Mutating a helical minibinder against a bacterial catalase

Target, a bacterial catalase (possibly a single domain of it): MNSVSRENAVKHFRTVTRHRHEVMKNCFRAGIPLQGLTHDLSKFSIEEFSYGVKYFQGTRSPHEGERDEYGFSYAWMHHKGRNKHHFEYWTDYDPVTRLMSPVKMPLKYVKEMFCDRVAASKIYMKDNYNNGSALAYFMKGKKTRMIHPETSALLEKLLVMLKNKGERKTFAYIRKLRHY

Starting binder: MSLAIQREIMRRYFRYLRSFARRILRFLRKNASGGGSNGDFLKELIEAFEEDLEDLDDIEEDIDEYD

In silico complex, binder last:
């Protein structure tokens, strides 16, 4: 491994770990601490970590570098197939429509998805982060996601609540939420 | 799940993580005394694990203060 690859390995490790630590805090606040503790451990698998190191840029996702070279990201395909907090996991063939279709996410994974998106926004935006940041990002991609309408509506509701009422009230609401 | 129960879950898990990280650090420190690019790489990795241990302390403090 050359010096650039070793430097990128350390940087990628720290990036993944910093993200997981932020998610752990959010998941504790949301009432799902065990999910926070195990969040994204697949990023340390050979199948994901090696691509994260190879395509590490610091400014954008390594998956984008993979897509530039191969037209798709193997690491992302591996990741979404093993991490139920991504709505892309919750898809299945619908025999009526004969299309791959979104399935309603179990509530505990919608909670983890919220925690993950807030954590990612804080790390990406740094000093520019505010309670509306995750909602703004969500709205940019809203019409292109293969996500169940009820799941999309709940995630949006939580992100709007975060913007309008702040973290403390939003996490208190999430802790009490039992169905959707 | 109550915050008290959640704190206990987190503390128990962090105890195992600290023990694991300290074992890894002992191994890395023994092997980092050599010079050159391998020694420099191990020193960078040592710093990363030291920061992770500090992060765990910070997270536990945040959890203890949250109400």
């Amino acid at each position: 491994m050359n010096s650039v690859s070793r430097e990128n390995a350390v940087k990628h490790f720290r990036t993944v770990t910093r993200h997981r630590h932020e998610v752990m805090k959010n998941c504790f606040r949301a009432g799902i601490p065990l999910q926070g503790l195990t969040h994204d451990l697949s990023k340390f698998s050979i199948e994901e970590f090696s691509y994260g190191v190879k395509y590490f840029q610091g400014t954008r996702s390594p998956h984008e570098g993979e897509r530039d070279e191969y037209g798709f990201s193997y690491a992302w395909m591996h990741h979404k197939g093993r991490n139920k907090h991504h709505f892309e996991y919750w898809t299945d063939y619908d025999p009526v429509t004969r299309l791959m279709s979104p399935v309603k996410m179990p509530l505990k994974y919608v909670k983890e998805m919220f925690c993950d998106r807030v954590a990612a926004s804080k790390i990406y935006m740094k000093d520019n982060y505010n309670n509306g940041s995750a909602l703004a990002y969500f709205m940019k991609g809203k019409k292109t996601r293969m996500i169940h309408p009820e799941t999309s509506a709940l995630l949006e509701k939580l992100l709007v609540m975060l913007k309008n009422k702040g973290e403390r009230k939003t996490f208190a609401y999430i802790r009490k939420l039992r169905h959707y | 799940m109550s915050l008290a129960i959640q704190r206990e879950i987190m503390r128990r898990y962090f105890r195992y993580l600290r023990s694991f990280a300290r074992r890894i650090l002992r191994f890395l420190r023994k092997n980092a005394s050599g010079g050159g690019s391998n020694g420099d790489f191990l020193k960078e990795l040592i710093e990363a694990f030291e920061e992770d241990l500090e992060d765990l302390d910070d997270i536990e403090e945040d959890i203890d203060e949250y109400d």

The site on the target is mostly helical. Its hydrophobic residues include Val10, Phe13, Phe28, Pro33 and Leu37, and among them lie His21 and the basic residues Arg6, Arg14, Lys25 and Arg29. The 67-residue binder meets this surface with two helices, the first near Phe28, Pro33 and Leu37, the second stretching from Arg6 to Phe28.

All structures here are computed, and every binding outcome is a prediction from a modeled interface, not a measurement. Each variant is made from the template, the best design so far, and compared with it. Mutations always name binder residues.

Ser37, in the binder's second helix, hydrogen bonds to target Arg6. How does Ser37Gly affect the binder compared with the template?

Result: It probably matches the template, which is kept. Gly37 makes no steady target contact, and binder Asp62 stops packing on target Lys25. The serine's hydrogen bond appears dispensable, perhaps because binder Asn38 also bonds to that arginine.

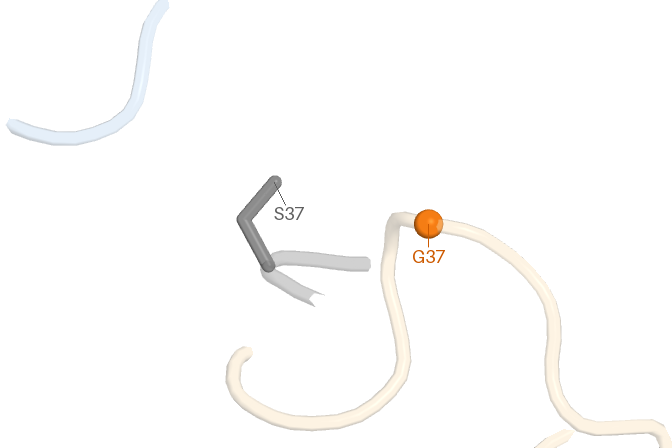
Ser37Gly, with the old binder overlaid on the new pose and no target residue near enough to draw; close-ups show old side chains in gray, new ones in orange and target residues in blue. Each close-up shows one of several predicted models, with close polar atoms joined by dashes; only those that persist from model to model count as bonds in the text.

Phe41, in the second helix, packs against target Arg6 and Val10, while Asp67, at the binder's tail, forms a salt bridge with target Arg168. What do you predict Phe41Leu + Asp67Glu does to target engagement?

Result: Engagement is probably far weaker, and the template stays. The model cannot place this variant with confidence. Glutamate preserves the charge at 67, so the likelier cause is that leucine covers less surface than the aromatic ring, although the two mutations are not tested separately.

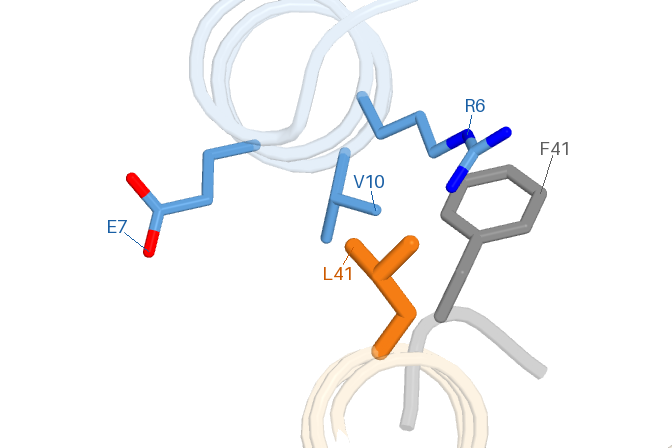
Phe41Leu beside target Arg6, Glu7 and Val10.

In the second helix, Asp52 rests against target His21 and Ile63 against target Phe28. Tyr66, in the tail, lies on target Phe28 and Arg29. Can Asp52Arg + Ile63Val + Tyr66Glu be regarded as beneficial?

Result: No, it is predicted to be strongly detrimental and is dropped. No reliable pose emerges. Two of the mutations strip hydrophobic surface from around target Phe28, and the third brings a positive charge toward a basic face. Any of them could contribute.

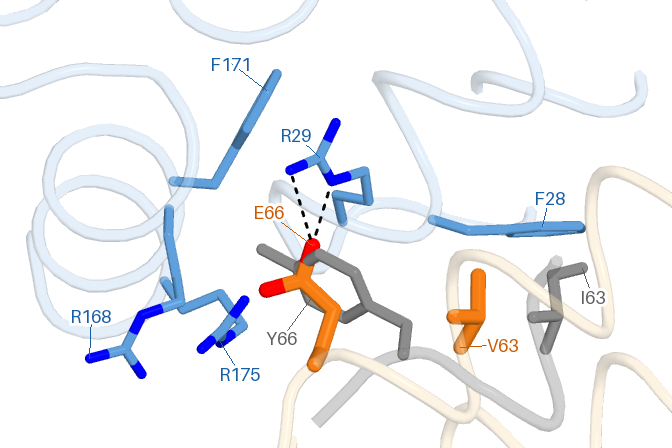
Tyr66Glu and Ile63Val, with target Phe28, Arg29, Arg168, Phe171 and Arg175.

The template still has Asp52 on target His21, Ile63 on target Phe28 and Asp67 paired with target Arg168. How does Asp52Ser + Ile63Val + Asp67Tyr compare with it?

Result: It probably underperforms by a wide margin and is not adopted. Ser52 only grazes target Thr17 and His21, and Val63 makes no lasting contact. Tyr67 gives up the salt bridge to pack on target Phe28 and hydrogen bond to its backbone. Binder Met10 also reaches that ring, but Leu3 and Gln6 leave it, and Met1 leaves target Pro33. The new contacts seem a poor exchange for the original packing. Ile63Val appears in both this variant and the previous one, making it a suspect without proving it responsible.

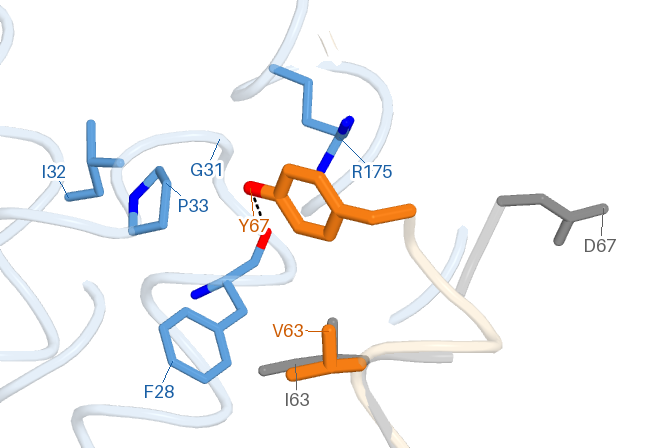
Asp67Tyr and Ile63Val near target Phe28, Gly31, Ile32, Pro33 and Arg175, with the old binder overlaid on the new pose.

Tyr13, in the binder's first helix, packs on target Leu37, and Leu45, in the second, lightly brushes target Val10. What is the consequence of Tyr13Arg + Leu45Arg for engagement?

Result: Predicted engagement is much weaker, so the template stands. The model finds no convincing arrangement for the complex. Both mutations put a charge where a largely nonpolar side chain faced a hydrophobic partner, which plausibly disrupts packing on an already basic target.

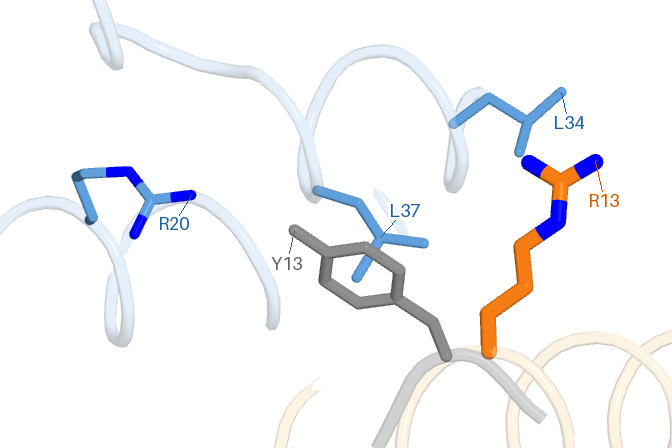
Tyr13Arg near target Arg20, Leu34 and Leu37, with the variant overlaid on the earlier design's pose.

Consider the same two residues, Tyr13 on target Leu37 and Leu45 at the edge of target Val10. Is Tyr13Arg + Leu45Ile beneficial?

Result: No, it too is predicted to be very harmful and is discarded. The pose is again uncertain. Keeping position 45 hydrophobic does not rescue the design, which points toward the shared loss of Tyr13. Isoleucine branches closer to the backbone than leucine, however, and may carry its own cost.

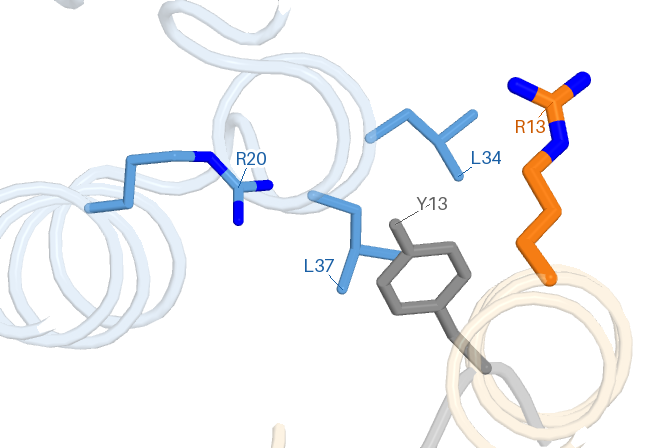
Tyr13Arg with target Arg20, Leu34 and Leu37.

Neither Ile5, in the first helix, nor Asp40, in the second, touches the target consistently. How does Ile5Glu + Asp40Arg affect the binder relative to the template?

Result: It probably outperforms the template and takes its place. The new residues make no steady target contact either, so contacts do not explain the gain. Glutamate and arginine both suit exposed helical positions and might stabilize the binder itself, but neither can be credited alone.

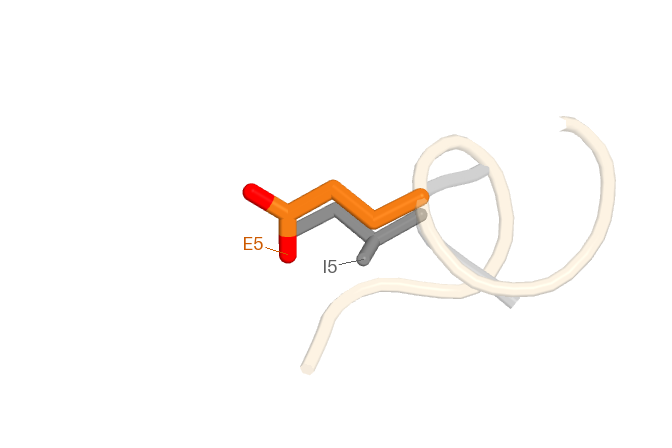
Ile5Glu, with no target residue close enough to be drawn.

Asp55, in the second helix, both packs against and hydrogen bonds to target His21. What do you expect Asp55Ser to do to engagement?

Result: Engagement is probably stronger, and Ser55 joins Glu5 and Arg40 in the template. Serine keeps both interactions with the histidine, so the contacts alone reveal no cause. A small, neutral hydroxyl may fit here more comfortably, supplying the hydrogen bond without the cost of partly burying a charge.

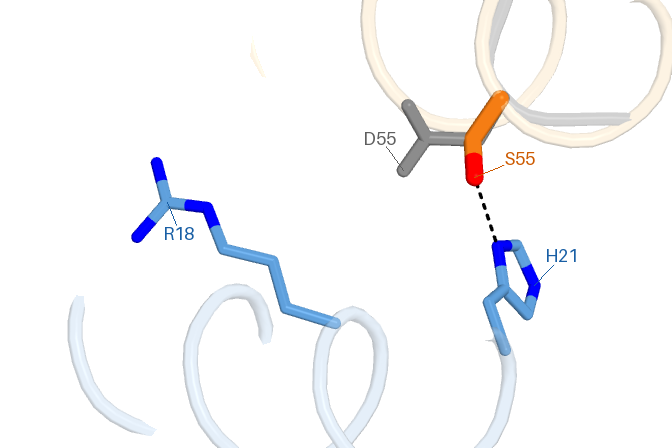
Asp55Ser beside target Arg18 and His21.

Arg7, in the first helix, packs on target Phe28, and Asp52 sits against target His21. Can Arg7Phe + Asp52Val be considered beneficial?

Result: No, it is predicted to be detrimental, and the template is unchanged. Phe7 packs on target Phe28 and Pro33, while Val52 only skims target Phe13, Thr17 and His21. Binder Leu3 moves from target Phe28 to Gly31 and Pro33, and Gln6 leaves Phe28 and gains Leu34. Binder Phe49 also loses target Phe13. The new ring may be displacing its neighbors, though this pair cannot establish that.

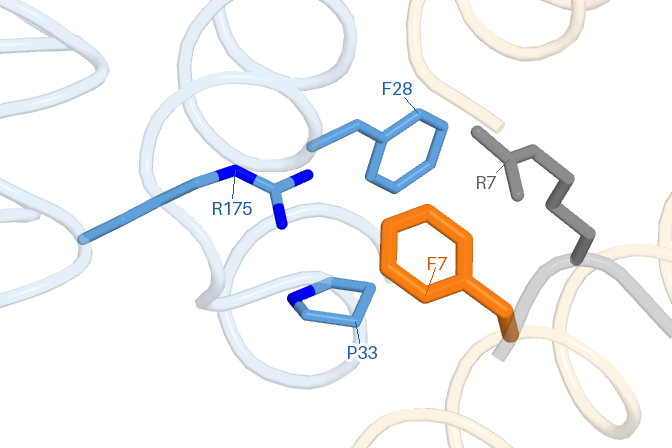
Arg7Phe with target Phe28, Pro33 and Arg175, the old binder overlaid on the new pose.

Gln6, in the first helix, lies against target Phe28 and Pro33, and Ser55 packs on and hydrogen bonds to target His21. How does Gln6Glu + Ser55Gln fare against the template?

Result: It probably underperforms and is set aside. Glu6 retains its packing and adds a salt bridge to target Arg175. Gln55 keeps both interactions with target His21 and extends to Arg18. The added contacts do not explain a decline. One possibility is that position 55 prefers a small side chain, in keeping with serine's predicted advantage over aspartate.

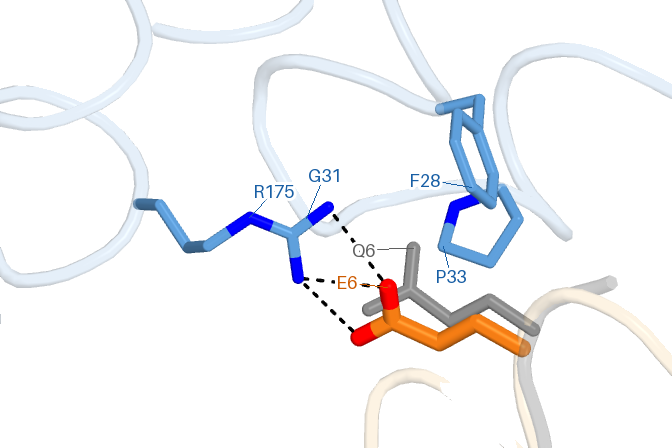
Gln6Glu among target Phe28, Gly31, Pro33 and Arg175.

The template retains Gln6, packed on target Phe28 and Pro33. What consequence does Gln6Ile have for engagement?

Result: Engagement is probably far weaker, so glutamine stays. The model yields no trustworthy pose, and this single mutation accounts for the loss. Despite its hydrophobic neighbors, the position seems to need a slender side chain with a polar tip, as glutamine and glutamate provide. Branched, nonpolar isoleucine may fit badly and offers nothing to nearby target Arg175.

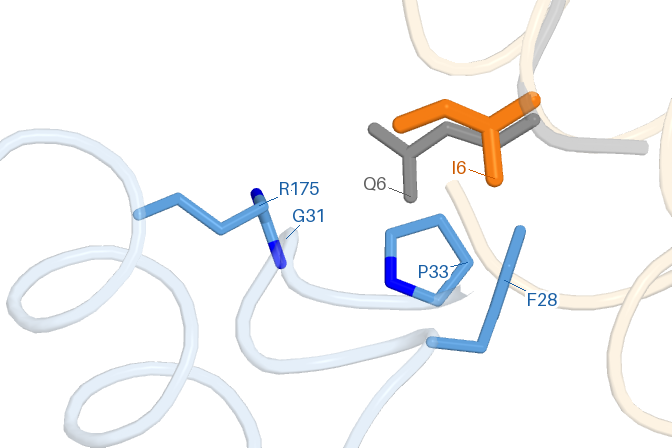
Gln6Ile among target Phe28, Gly31, Pro33 and Arg175.

Asp62, late in the second helix, forms salt bridges with target Lys25 and Arg29. Can Asp62Trp be regarded as beneficial?

Result: No, it is predicted to be inconsequential and is not carried forward. Trp62 packs on target Lys25, Phe28 and Arg29. Binder Met1, Phe14 and Asp52 gain contacts with target Pro33, Leu37 and Thr17, respectively, while Asn38 loses its bond to target Arg6 and Ser55 its packing on target His21. The added packing seems roughly to offset the lost interactions.

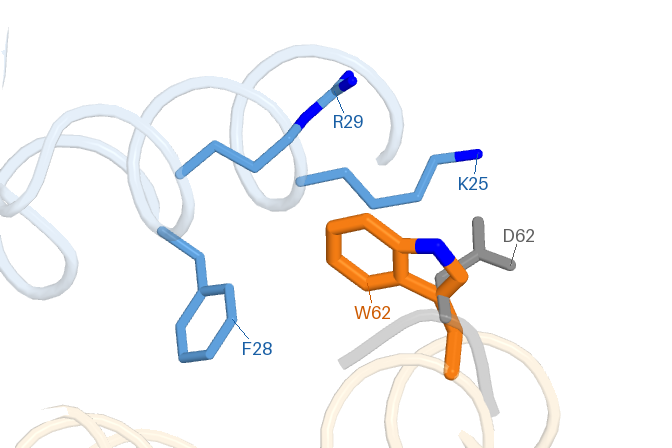
Asp62Trp with target Lys25, Phe28 and Arg29.

Gln6 packs on target Phe28 and Pro33, Asp52 touches target His21, and Asp62 pairs with target Lys25 and Arg29. How does Gln6Glu + Asp52Val + Asp62Glu compare with the template?

Result: It probably outperforms the template, and all three mutations are carried forward. Glu6 keeps its packing and forms the salt bridge to target Arg175. Val52 now packs on target Phe13, and Glu62 lies against target Lys25 without either former salt bridge. The new charge pair and hydrophobic contact are plausible contributors, but none of the mutations is isolated. Gln6Glu and Asp52Val each appeared earlier in a variant predicted to be worse, so either their partners were responsible then or their value depends on context.

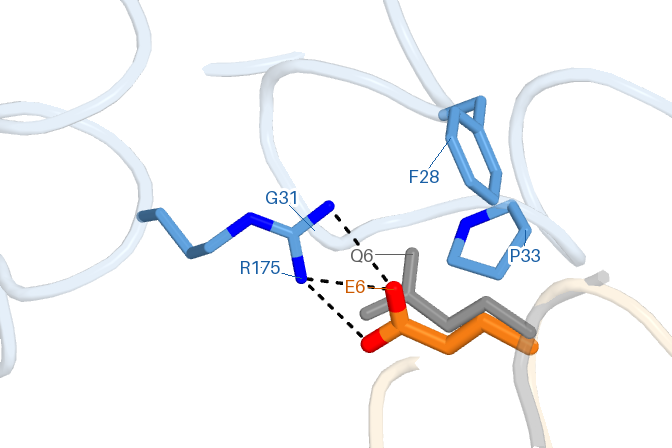
Gln6Glu with target Phe28, Gly31, Pro33 and Arg175.

Met10, in the first helix, spans target Phe28, Pro33 and Leu37. What do you predict for engagement with Met10Val?

Result: There is probably little change, and the template keeps methionine. The shorter valine makes only glancing contact with those three residues. Binder Phe14 gains packing on target Leu37, which may compensate, while Glu44 loses target Val10.

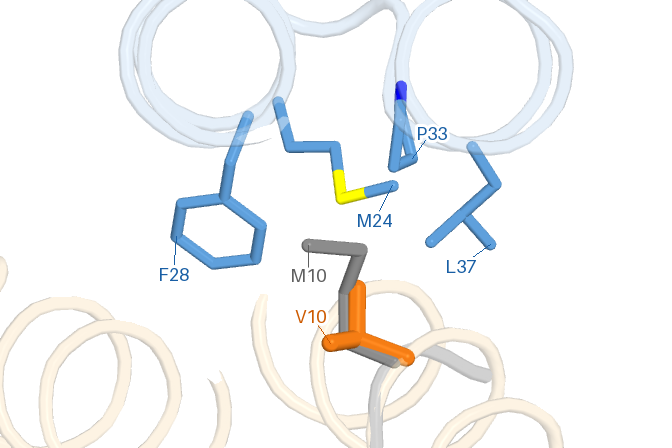
Met10Val near target Met24, Phe28, Pro33 and Leu37.

Arg7 packs on target Phe28, and Ile59, in the second helix, lies against target His21, Met24 and Lys25. Is Arg7Phe + Ile59Leu beneficial?

Result: No, it is predicted to be severely detrimental and is not kept. Phe7 adds target Pro33 to its contacts, and Leu59 adds target Phe28. Binder Leu3 again shifts from target Phe28 to Gly31 and Pro33. Glu6 gains a hydrogen bond to the backbone of target Leu34 but loses both Phe28 and its salt bridge to Arg175. A similar rearrangement in both Arg7Phe variants suggests that the ring pushes the first helix out of position, although Ile59Leu may share the blame.

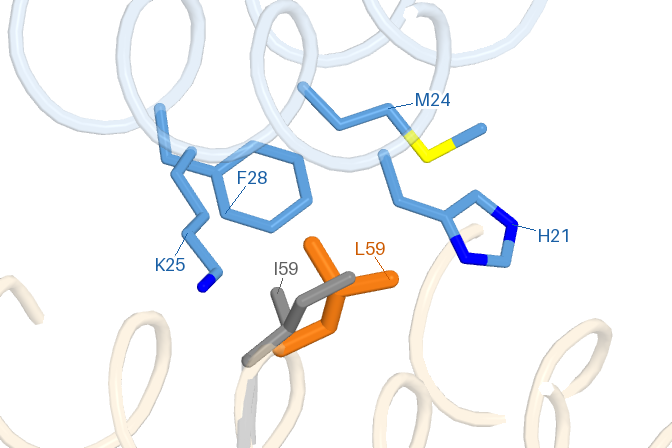
Ile59Leu with target His21, Met24, Lys25 and Phe28.

The best design overall carries Ile5Glu + Gln6Glu + Asp40Arg + Asp52Val + Asp55Ser + Asp62Glu. It is predicted to bind far better than the starting binder, through a confidently modeled interface.

Final binder: MSLAEEREIMRRYFRYLRSFARRILRFLRKNASGGGSNGRFLKELIEAFEEVLESLDDIEEEIDEYD

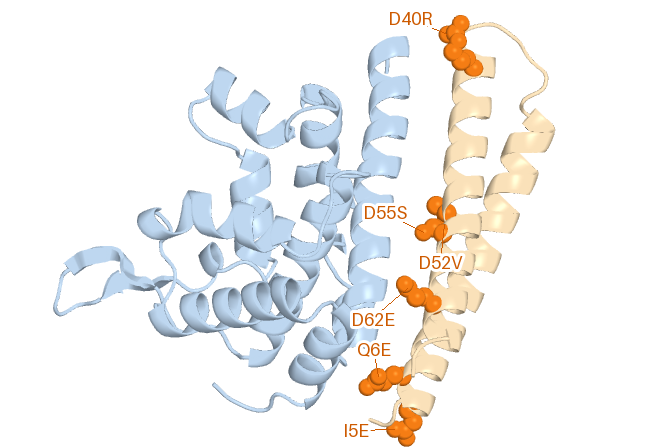
The whole final complex, with the target in pale blue, the binder in pale orange and the side chains that differ from the start as orange spheres.

The predictions favor a binder that surrounds target Phe28, using Leu3, Glu6, Arg7 and Met10 from the first helix and Ile63 and Tyr66 from the other end of the chain. Position 6 suits an unbranched side chain with a polar tip, and glutamate there can reach target Arg175. They also favor keeping aromatic residues at binder positions 13 and 41, against target Leu37 and Val10, though that evidence comes from combined mutations. Along the second helix, the preferred design places hydrophobic Val52 on target Phe13, a small neutral hydrogen-bonding residue at 55 and Ile59 beside target His21, and acidic Glu51 against target Arg14 and Arg18.

Binder positions 10, 37 and 62 tolerate the substitutions tried, and charged residues at 5 and 40 help as a pair without touching the target. The clearest thing to avoid is isoleucine at 6. With less certainty, the predictions also discourage phenylalanine at 7, arginine at 13, glutamine at 55, and trimming the side chains at 41, 63 and 66.